# Designing a minibinder against a DUF2007 domain-containing protein from Erysipelotrichales

Target sequence: MDMIAIWNRKEIMVTDNMERLAKARYALQGAGIQYSLITKNLSAVNRSAPPIAQGSHHNDAMYYLYVHKKDEDMALHVIQEAIRSF

Starting binder: SRLREILNEMRAAFDSDDDRVGALHQEMAAILRQRLSRADFGRFMMAAIYLDPDEWFRYLDELVRRVN

The predicted pose of the binder on its target:
Amino acid sequence: MDMIAIWNRKEIMVTDNMERLAKARYALQGAGIQYSLITKNLSAVNRSAPPIAQGSHHNDAMYYLYVHKKDEDMALHVIQEAIRSF
Amino acid sequence: SRLREILNEMRAAFDSDDDRVGALHQEMAAILRQRLSRADFGRFMMAAIYLDPDEWFRYLDELVRRVN
């Protein structure tokens, strides 16, 4: 099993939506496709900003989903099917 | 130094020759395994997994400078 590294990975999804992320991960697992998930938190640059308006807060992380380049086409296919299908 | 040469070649091959970059990384790892502490070598190996390209090359540039 090849390591998913900066030179051989393909970014197949970037999202802050946990439900969308869960669907994608589930689809990849079902297809037996190895993936890597990287979580990046938003900067605290606006710490002095006014309080967030009601209904606008919670998780401020971005999720980056990667696969090995050899799996890119299949990964995109199964994710598209999973997100369209209910 | 050989580390600097590897880094320069890696920059030149990035985005155009993935296998070349991988081979160069493996060669760099073989050299650094002998020169870094176990913890620092672990950080070097993990950098190739977690960083984005700009972060990775800045990290490698600093690392090569420190080891030389």
């Amino acid at each position: 099993m090849d390591m998913i590294a900066i030179w051989n990975r393909k970014e197949i999804m970037v999202t802050d939506n946990m439900e969308r992320l869960a669907k994608a991960r589930y689809a990849l697992q079902g297809a037996g496709i190895q993936y890597s998930l990287i979580t990046k938190n938003l900067s605290a640059v606006n710490r002095s900003a006014p309080p967030i308006a009601q209904g606008s807060h919670h998780n401020d992380a971005m999720y980056y989903l990667y696969v090995h380049k050899k799996d890119e086409d299949m990964a995109l296919h199964v994710i598209q099917e999973a997100i369209r299908s209910f | 130094s050989r580390l600097r040469e590897i880094l320069n070649e890696m920059r030149a091959a990035f985005d155009s020759d993935d296998d070349r970059v991988g081979a160069l990384h493996q060669e760099m790892a073989a050299i650094l395994r002998q020169r870094l502490s176990r913890a620092d070598f672990g950080r070097f190996m993990m950098a190739a997994i977690y960083l984005d390209p700009d972060e990775w090359f800045r990290y490698l540039d600093e690392l090569v400078r420190r080891v030389n």

Every structure and effect described here is a prediction from a structural model, and none has been checked by experiment.

## L51H

The starting design is the first reference. L51H changes a binder loop residue whose backbone hydrogen-bonds to the target's R9.

Versus the reference, the L51H variant is probably an equally good binder. Histidine makes the same bond, which is reasonable for a contact that runs through the main chain and asks little of the side chain. The substitution is not carried forward.

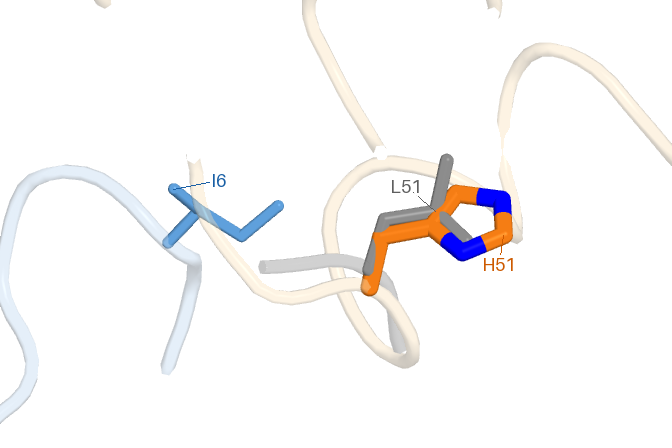
L51H near target I6, with the old side chain in gray, the new one in orange and target residues in blue. In every panel, a dashed line is a polar contact in that particular model; the text counts only contacts that most of the models share.

## D18P/M45Q

D18, in the binder's helix 2, lies against target W7 and K69 and forms a salt bridge with the lysine. M45, in helix 3, has no consistent contact with the target.

Introducing D18P/M45Q keeps the predicted affinity about where it is. P18 still touches W7, and Q45 stays out of the interface. Proline cannot form a salt bridge, but the binder's neighboring D19 takes over the pairing with K69, which may offset the loss. The reference is unchanged.

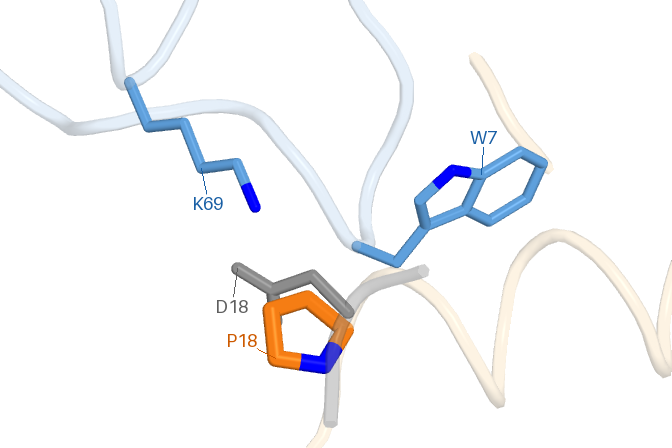
D18P with target W7 and K69.

## A48Q

A48, in the binder's helix 3, rests against target W7 and shares a main-chain hydrogen bond with target I6.

A48Q is expected to improve binding. Glutamine hydrogen-bonds to the I6 backbone and also packs against that residue. Its longer side chain plausibly supplies both contact surface and an amide suited to an exposed stretch of backbone. The gain comes even though binder I49 loses touch with target M3, and binder D52 loses its salt bridge to target K40. This variant becomes the reference.

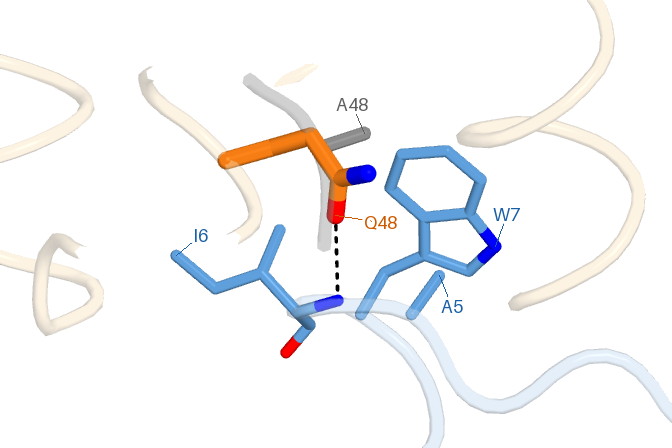
A48Q beside target A5, I6 and W7.

## D52Y

In the new reference, the binder's loop residue D52 only grazes target I6. This substitution puts a tyrosine there.

In silico, D52Y should not appreciably alter affinity for the target. Y52 gains a hydrogen bond to target E11, but contacts shift elsewhere. Binder F14 leaves I6, and binder D18 gives up both target W7 and its salt bridge to target K69, which pairs with binder D17 instead. The gains and losses may simply cancel. The reference keeps D52.

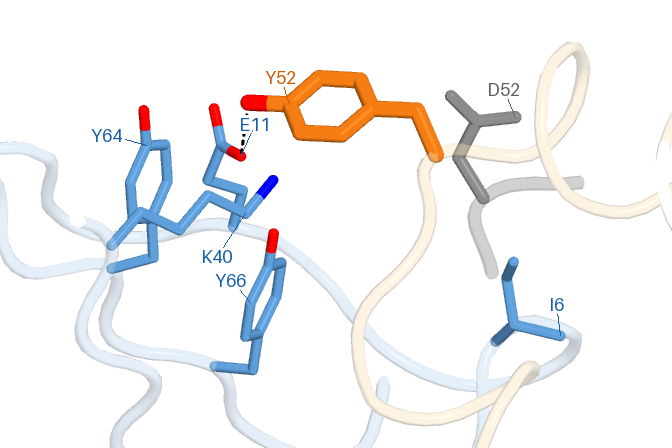
D52Y among target I6, E11, K40, Y64 and Y66.

## D18M

Binder D18 now touches target W7, N8 and K69, and is salt-bridged to the last of these. Methionine is longer and uncharged.

D18M vs. the reference, on predicted binding: advantage to the reference. M18 retains only the W7 contact, and binder F14 comes away from both I6 and W7 on the target. Binder D19 and D52 form salt bridges with target K69 and K40, respectively, but these apparently do not make up for the lost packing. The substitution is dropped.

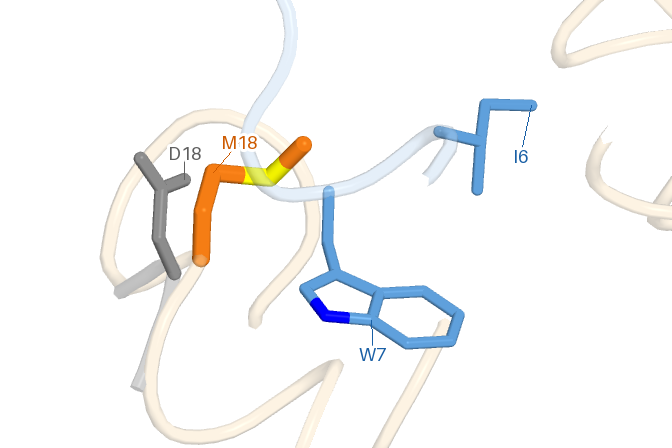
D18M with target I6 and W7, the old binder superimposed on the new pose.

## H25Y/Q48F

H25, in the binder's helix 2, sits against target W7. Binder Q48 contacts target I6 and hydrogen-bonds to its backbone.

The short version for H25Y/Q48F: likely much worse binding. The model cannot place this variant reliably, so there are no new contacts to interpret. Phenylalanine lacks glutamine's amide, and two larger rings could crowd the area around I6 and W7, but this pair cannot show which substitution is responsible. The reference stands.

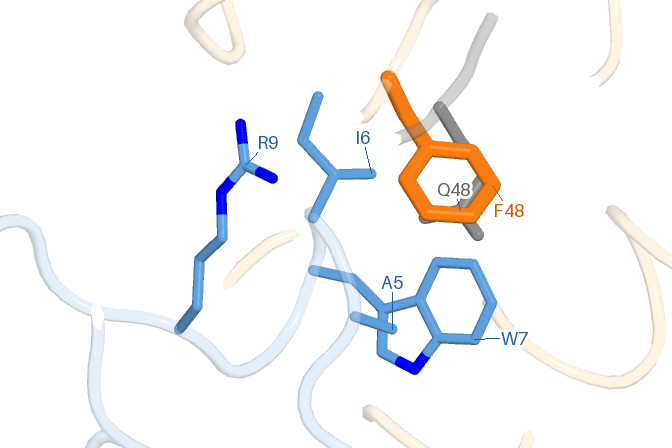
Q48F with target A5, I6, W7 and R9.

## Y50F/E55V

Y50, in the binder's helix 3, leans on target I38, while E55 in helix 4 just brushes target K40. Each substitution removes a polar group.

Versus the reference, the Y50F/E55V variant is probably the weaker binder. Its modelled position on the target is uncertain, and the modest contacts of the old residues do not explain the decline. Neither substitution is kept.

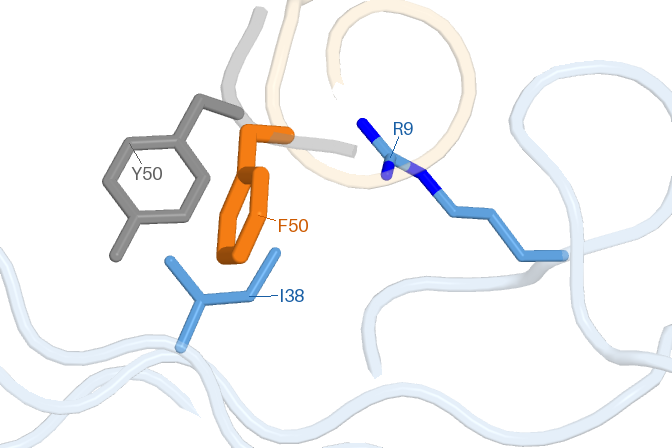
Y50F near target R9 and I38.

## F14W/D52I

The binder's loop residue F14 packs against target I6 and W7, whereas binder D52 makes only marginal contact with I6.

Introducing F14W/D52I lowers the binder's predicted affinity. W14 still meets I6 and W7, and I52 finds target Y64, but the backbone of binder I49 loses its hydrogen bond to target R9. The added hydrophobic bulk may nudge that backbone out of position, though the effect cannot be assigned to either substitution. The variant is set aside.

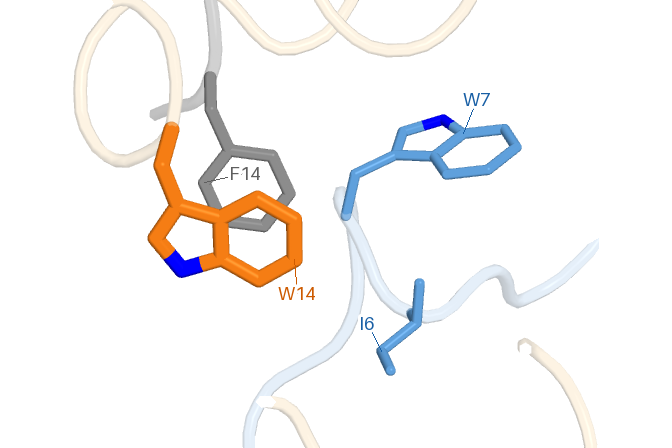
F14W against target I6 and W7.

## D18E

This substitution keeps the charge of binder D18 and adds one methylene. The aspartate touches target W7 and N8 as well as its salt-bridge partner, K69.

D18E is expected to weaken binding. E18 preserves the salt bridge but no longer packs against any of those residues. Charge alone therefore seems insufficient: the shorter acid may be able to pair with K69 while staying tucked against W7. D18 stays.

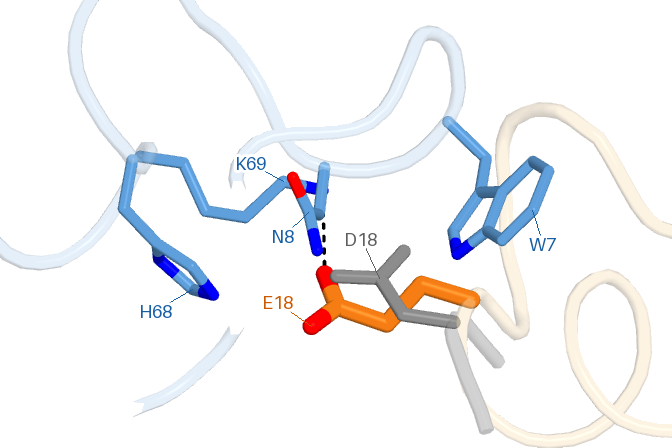
D18E with target W7, N8, H68 and K69.

## I49F

I49, in the binder's helix 3, hydrogen-bonds through its backbone to target R9.

In silico, I49F should leave affinity roughly unchanged. F49 loses that bond and only skims target I4 and I38, so the ring seems to find no snug site. The tie also suggests that this R9 bond is dispensable, a reason for caution in blaming its loss for the F14W/D52I result. The reference keeps isoleucine.

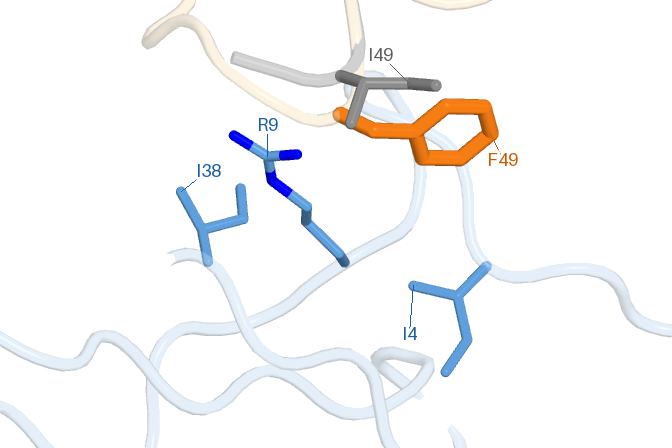
I49F near target I4, R9 and I38.

## D18L

Leucine branches like aspartate but is bulkier and nonpolar. Here it replaces binder D18, which contacts target W7 and N8 and pairs with the charge of target K69.

D18L vs. the reference, on predicted binding: a large advantage to the reference. No dependable binding geometry emerges. Losing the charge is unlikely to be the whole story, since proline is tolerated in D18P/M45Q, albeit on the starting design, and glutamate is unfavorable despite its charge. One reading that also fits methionine is that this position prefers a compact residue. D18L is discarded.

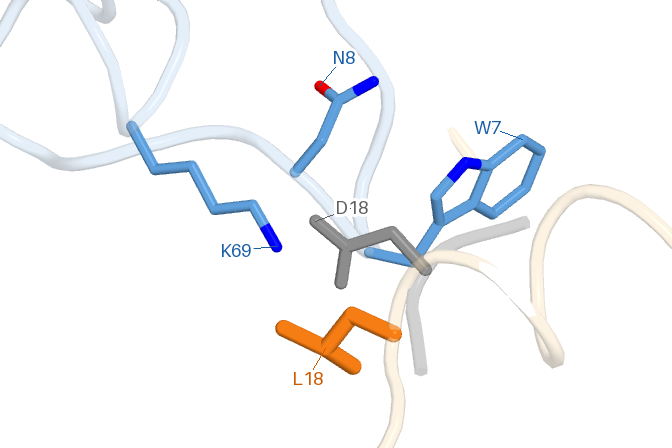
D18L with target W7, N8 and K69.

## H25Y/D52Y

This variant places tyrosines at binder H25, which lies against target W7, and binder D52, which scarcely reaches target I6.

The short version for H25Y/D52Y: likely much better binding. Y25 keeps the W7 contact, perhaps offering the indole a broader aromatic surface. Y52 both hydrogen-bonds to target E11 and packs against it, as suits a long side chain with a hydroxyl to donate to a carboxylate.

D52Y alone is a tie on this same reference, so H25Y appears necessary for the gain. Whether it would suffice without Y52 is untested in this background. The result also suggests that Y25 by itself is not the problem in H25Y/Q48F. Both tyrosines join Q48 in the new reference.

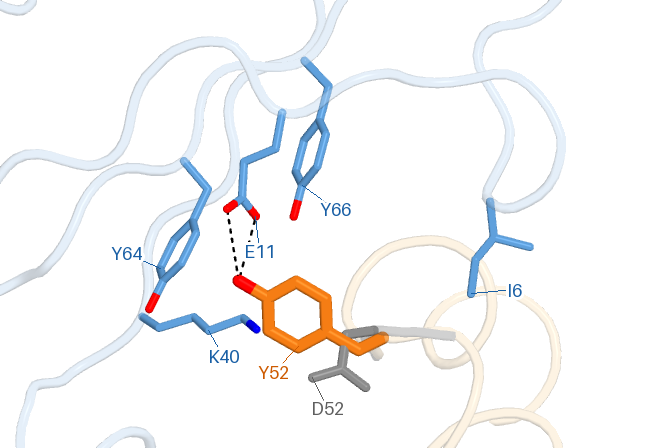
D52Y with target I6, E11, K40, Y64 and Y66.

## D18P/Y52S

In this reference, binder D18 touches target W7 and forms a salt bridge with target K69, while binder Y52 engages target E11.

Versus the reference, the D18P/Y52S variant is probably the weaker binder by a wide margin. P18 holds on to W7 without the salt bridge, and S52 loses E11 and merely grazes target I6. Binder I49 also parts from target I38.

Serine has a hydroxyl but presumably lacks the reach of tyrosine. Proline may contribute to the loss too, because this time binder D19 does not step in to pair with K69. Neither substitution is adopted.

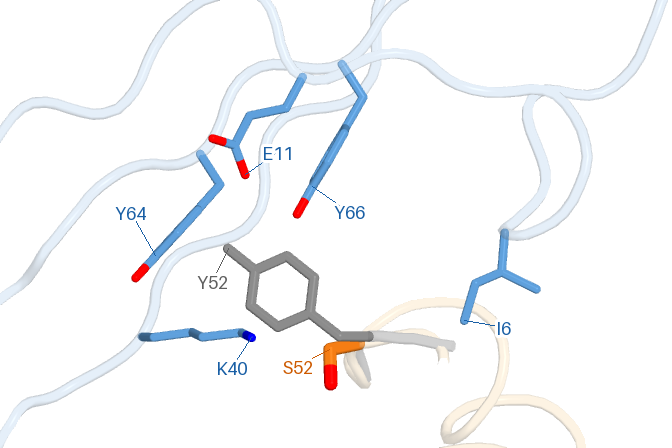
Y52S among target I6, E11, K40, Y64 and Y66.

## V21L

V21, in helix 2, is one of the binder residues gathered around target W7.

Introducing V21L keeps the computed affinity about the same. Leucine also packs against W7, while binder F14 loses contact with target I6. There seems to be room for a slightly larger aliphatic side chain, with no net benefit. The reference retains valine.

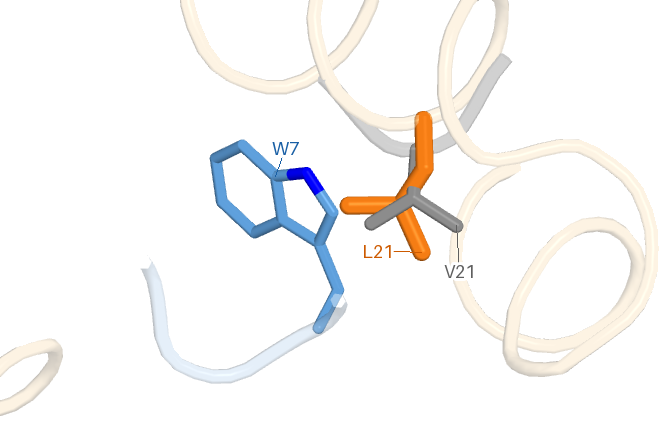
V21L beside target W7.

## Q48A/Y52D

These substitutions restore two starting residues, leaving Y25 as the binder's only change from the original. Q48 lies along target A5, I6 and W7 and bonds to the I6 backbone. Y52 packs against target E11 and hydrogen-bonds to it.

Q48A/Y52D is expected to weaken binding greatly. A48 makes only a main-chain hydrogen bond with I6, and D52 has just glancing contacts with target I6, R9 and K40. Binder I49 loses target I38, and the backbone of binder Y50 loses its bond to K40, although binder D18 gains packing against target K69.

Y25 apparently cannot sustain the improvement alone, but the separate costs of the two reversions are unknown. The reference is retained.

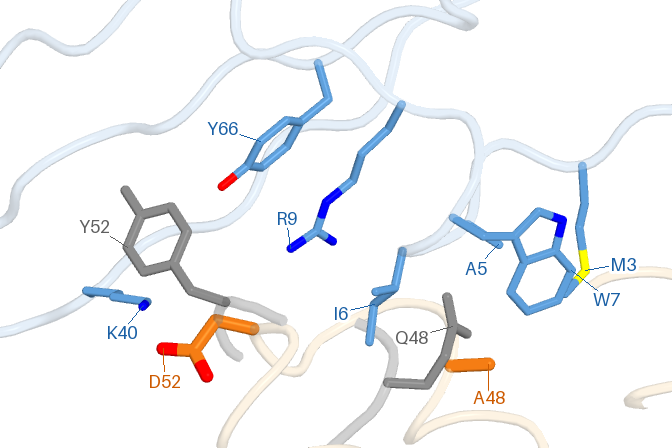
Q48A/Y52D with target M3, A5, I6, W7, R9, K40 and Y66.

## F14W/Y25F

Binder F14 contacts target I6 and W7, and binder Y25 also rests on W7. The variant enlarges the first ring and removes the hydroxyl from the second.

In silico, F14W/Y25F should lower affinity for the target. Both new residues keep their predecessors' partners, but binder Q48 no longer packs against target A5 or W7. A larger ring at position 14 might disturb the fit around W7. That would agree with F14W/D52I, but F14W is never tested alone, and the missing hydroxyl could matter as well. The variant is not kept.

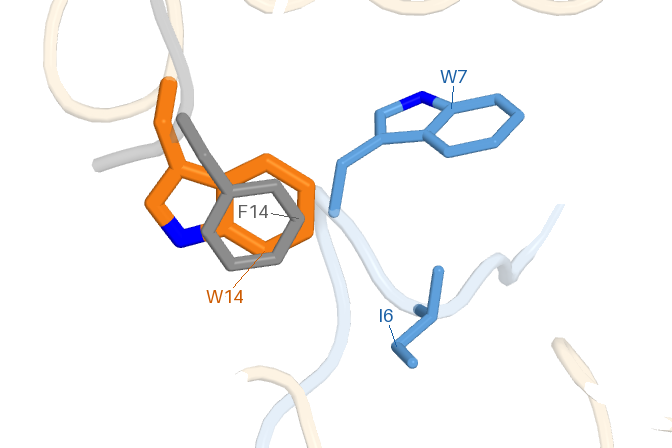
F14W next to target I6 and W7.

## The final design and what the target wants

The best design is H25Y/A48Q/D52Y. It is predicted to bind far better than the starting binder, and its interface is modelled with confidence.

Final binder: SRLREILNEMRAAFDSDDDRVGALYQEMAAILRQRLSRADFGRFMMAQIYLYPDEWFRYLDELVRRVN

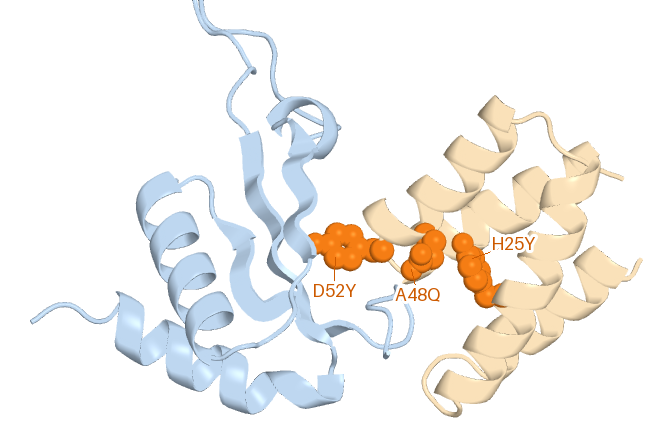
The final complex, with the target in pale blue, the binder in pale orange and the side chains changed by H25Y/A48Q/D52Y as orange spheres.

The predictions favor a binder that wraps the target's I6 and W7 loop in aromatic and aliphatic side chains. Binder F14 and W56 touch both residues, P53 covers I6, and V21 and Y25 meet W7. Leucine serves about as well as valine at position 21, while the roles of P53 and W56 rest on contacts alone, since neither is varied.

Around that core, the favored residues combine packing with a polar interaction. Glutamine at binder position 48 follows target A5 to W7 and bonds to the I6 backbone. Aspartate at 18 stays against W7 while pairing with target K69. Tyrosine at 52 reaches target E11, though its predicted gain appears only together with tyrosine at 25. Binder residues 49 to 51 add backbone hydrogen bonds to target R9 and K40 and some packing against target I38, and the single substitutions tried at 49 and 51 make little difference.

The predictions argue against methionine, glutamate or leucine at binder position 18. On the less direct evidence of paired substitutions, they also disfavor tryptophan at 14, phenylalanine or alanine at 48, a short residue in place of Y52, and Y50F/E55V. Extra hydrophobic bulk alone brings no predicted gain among these variants.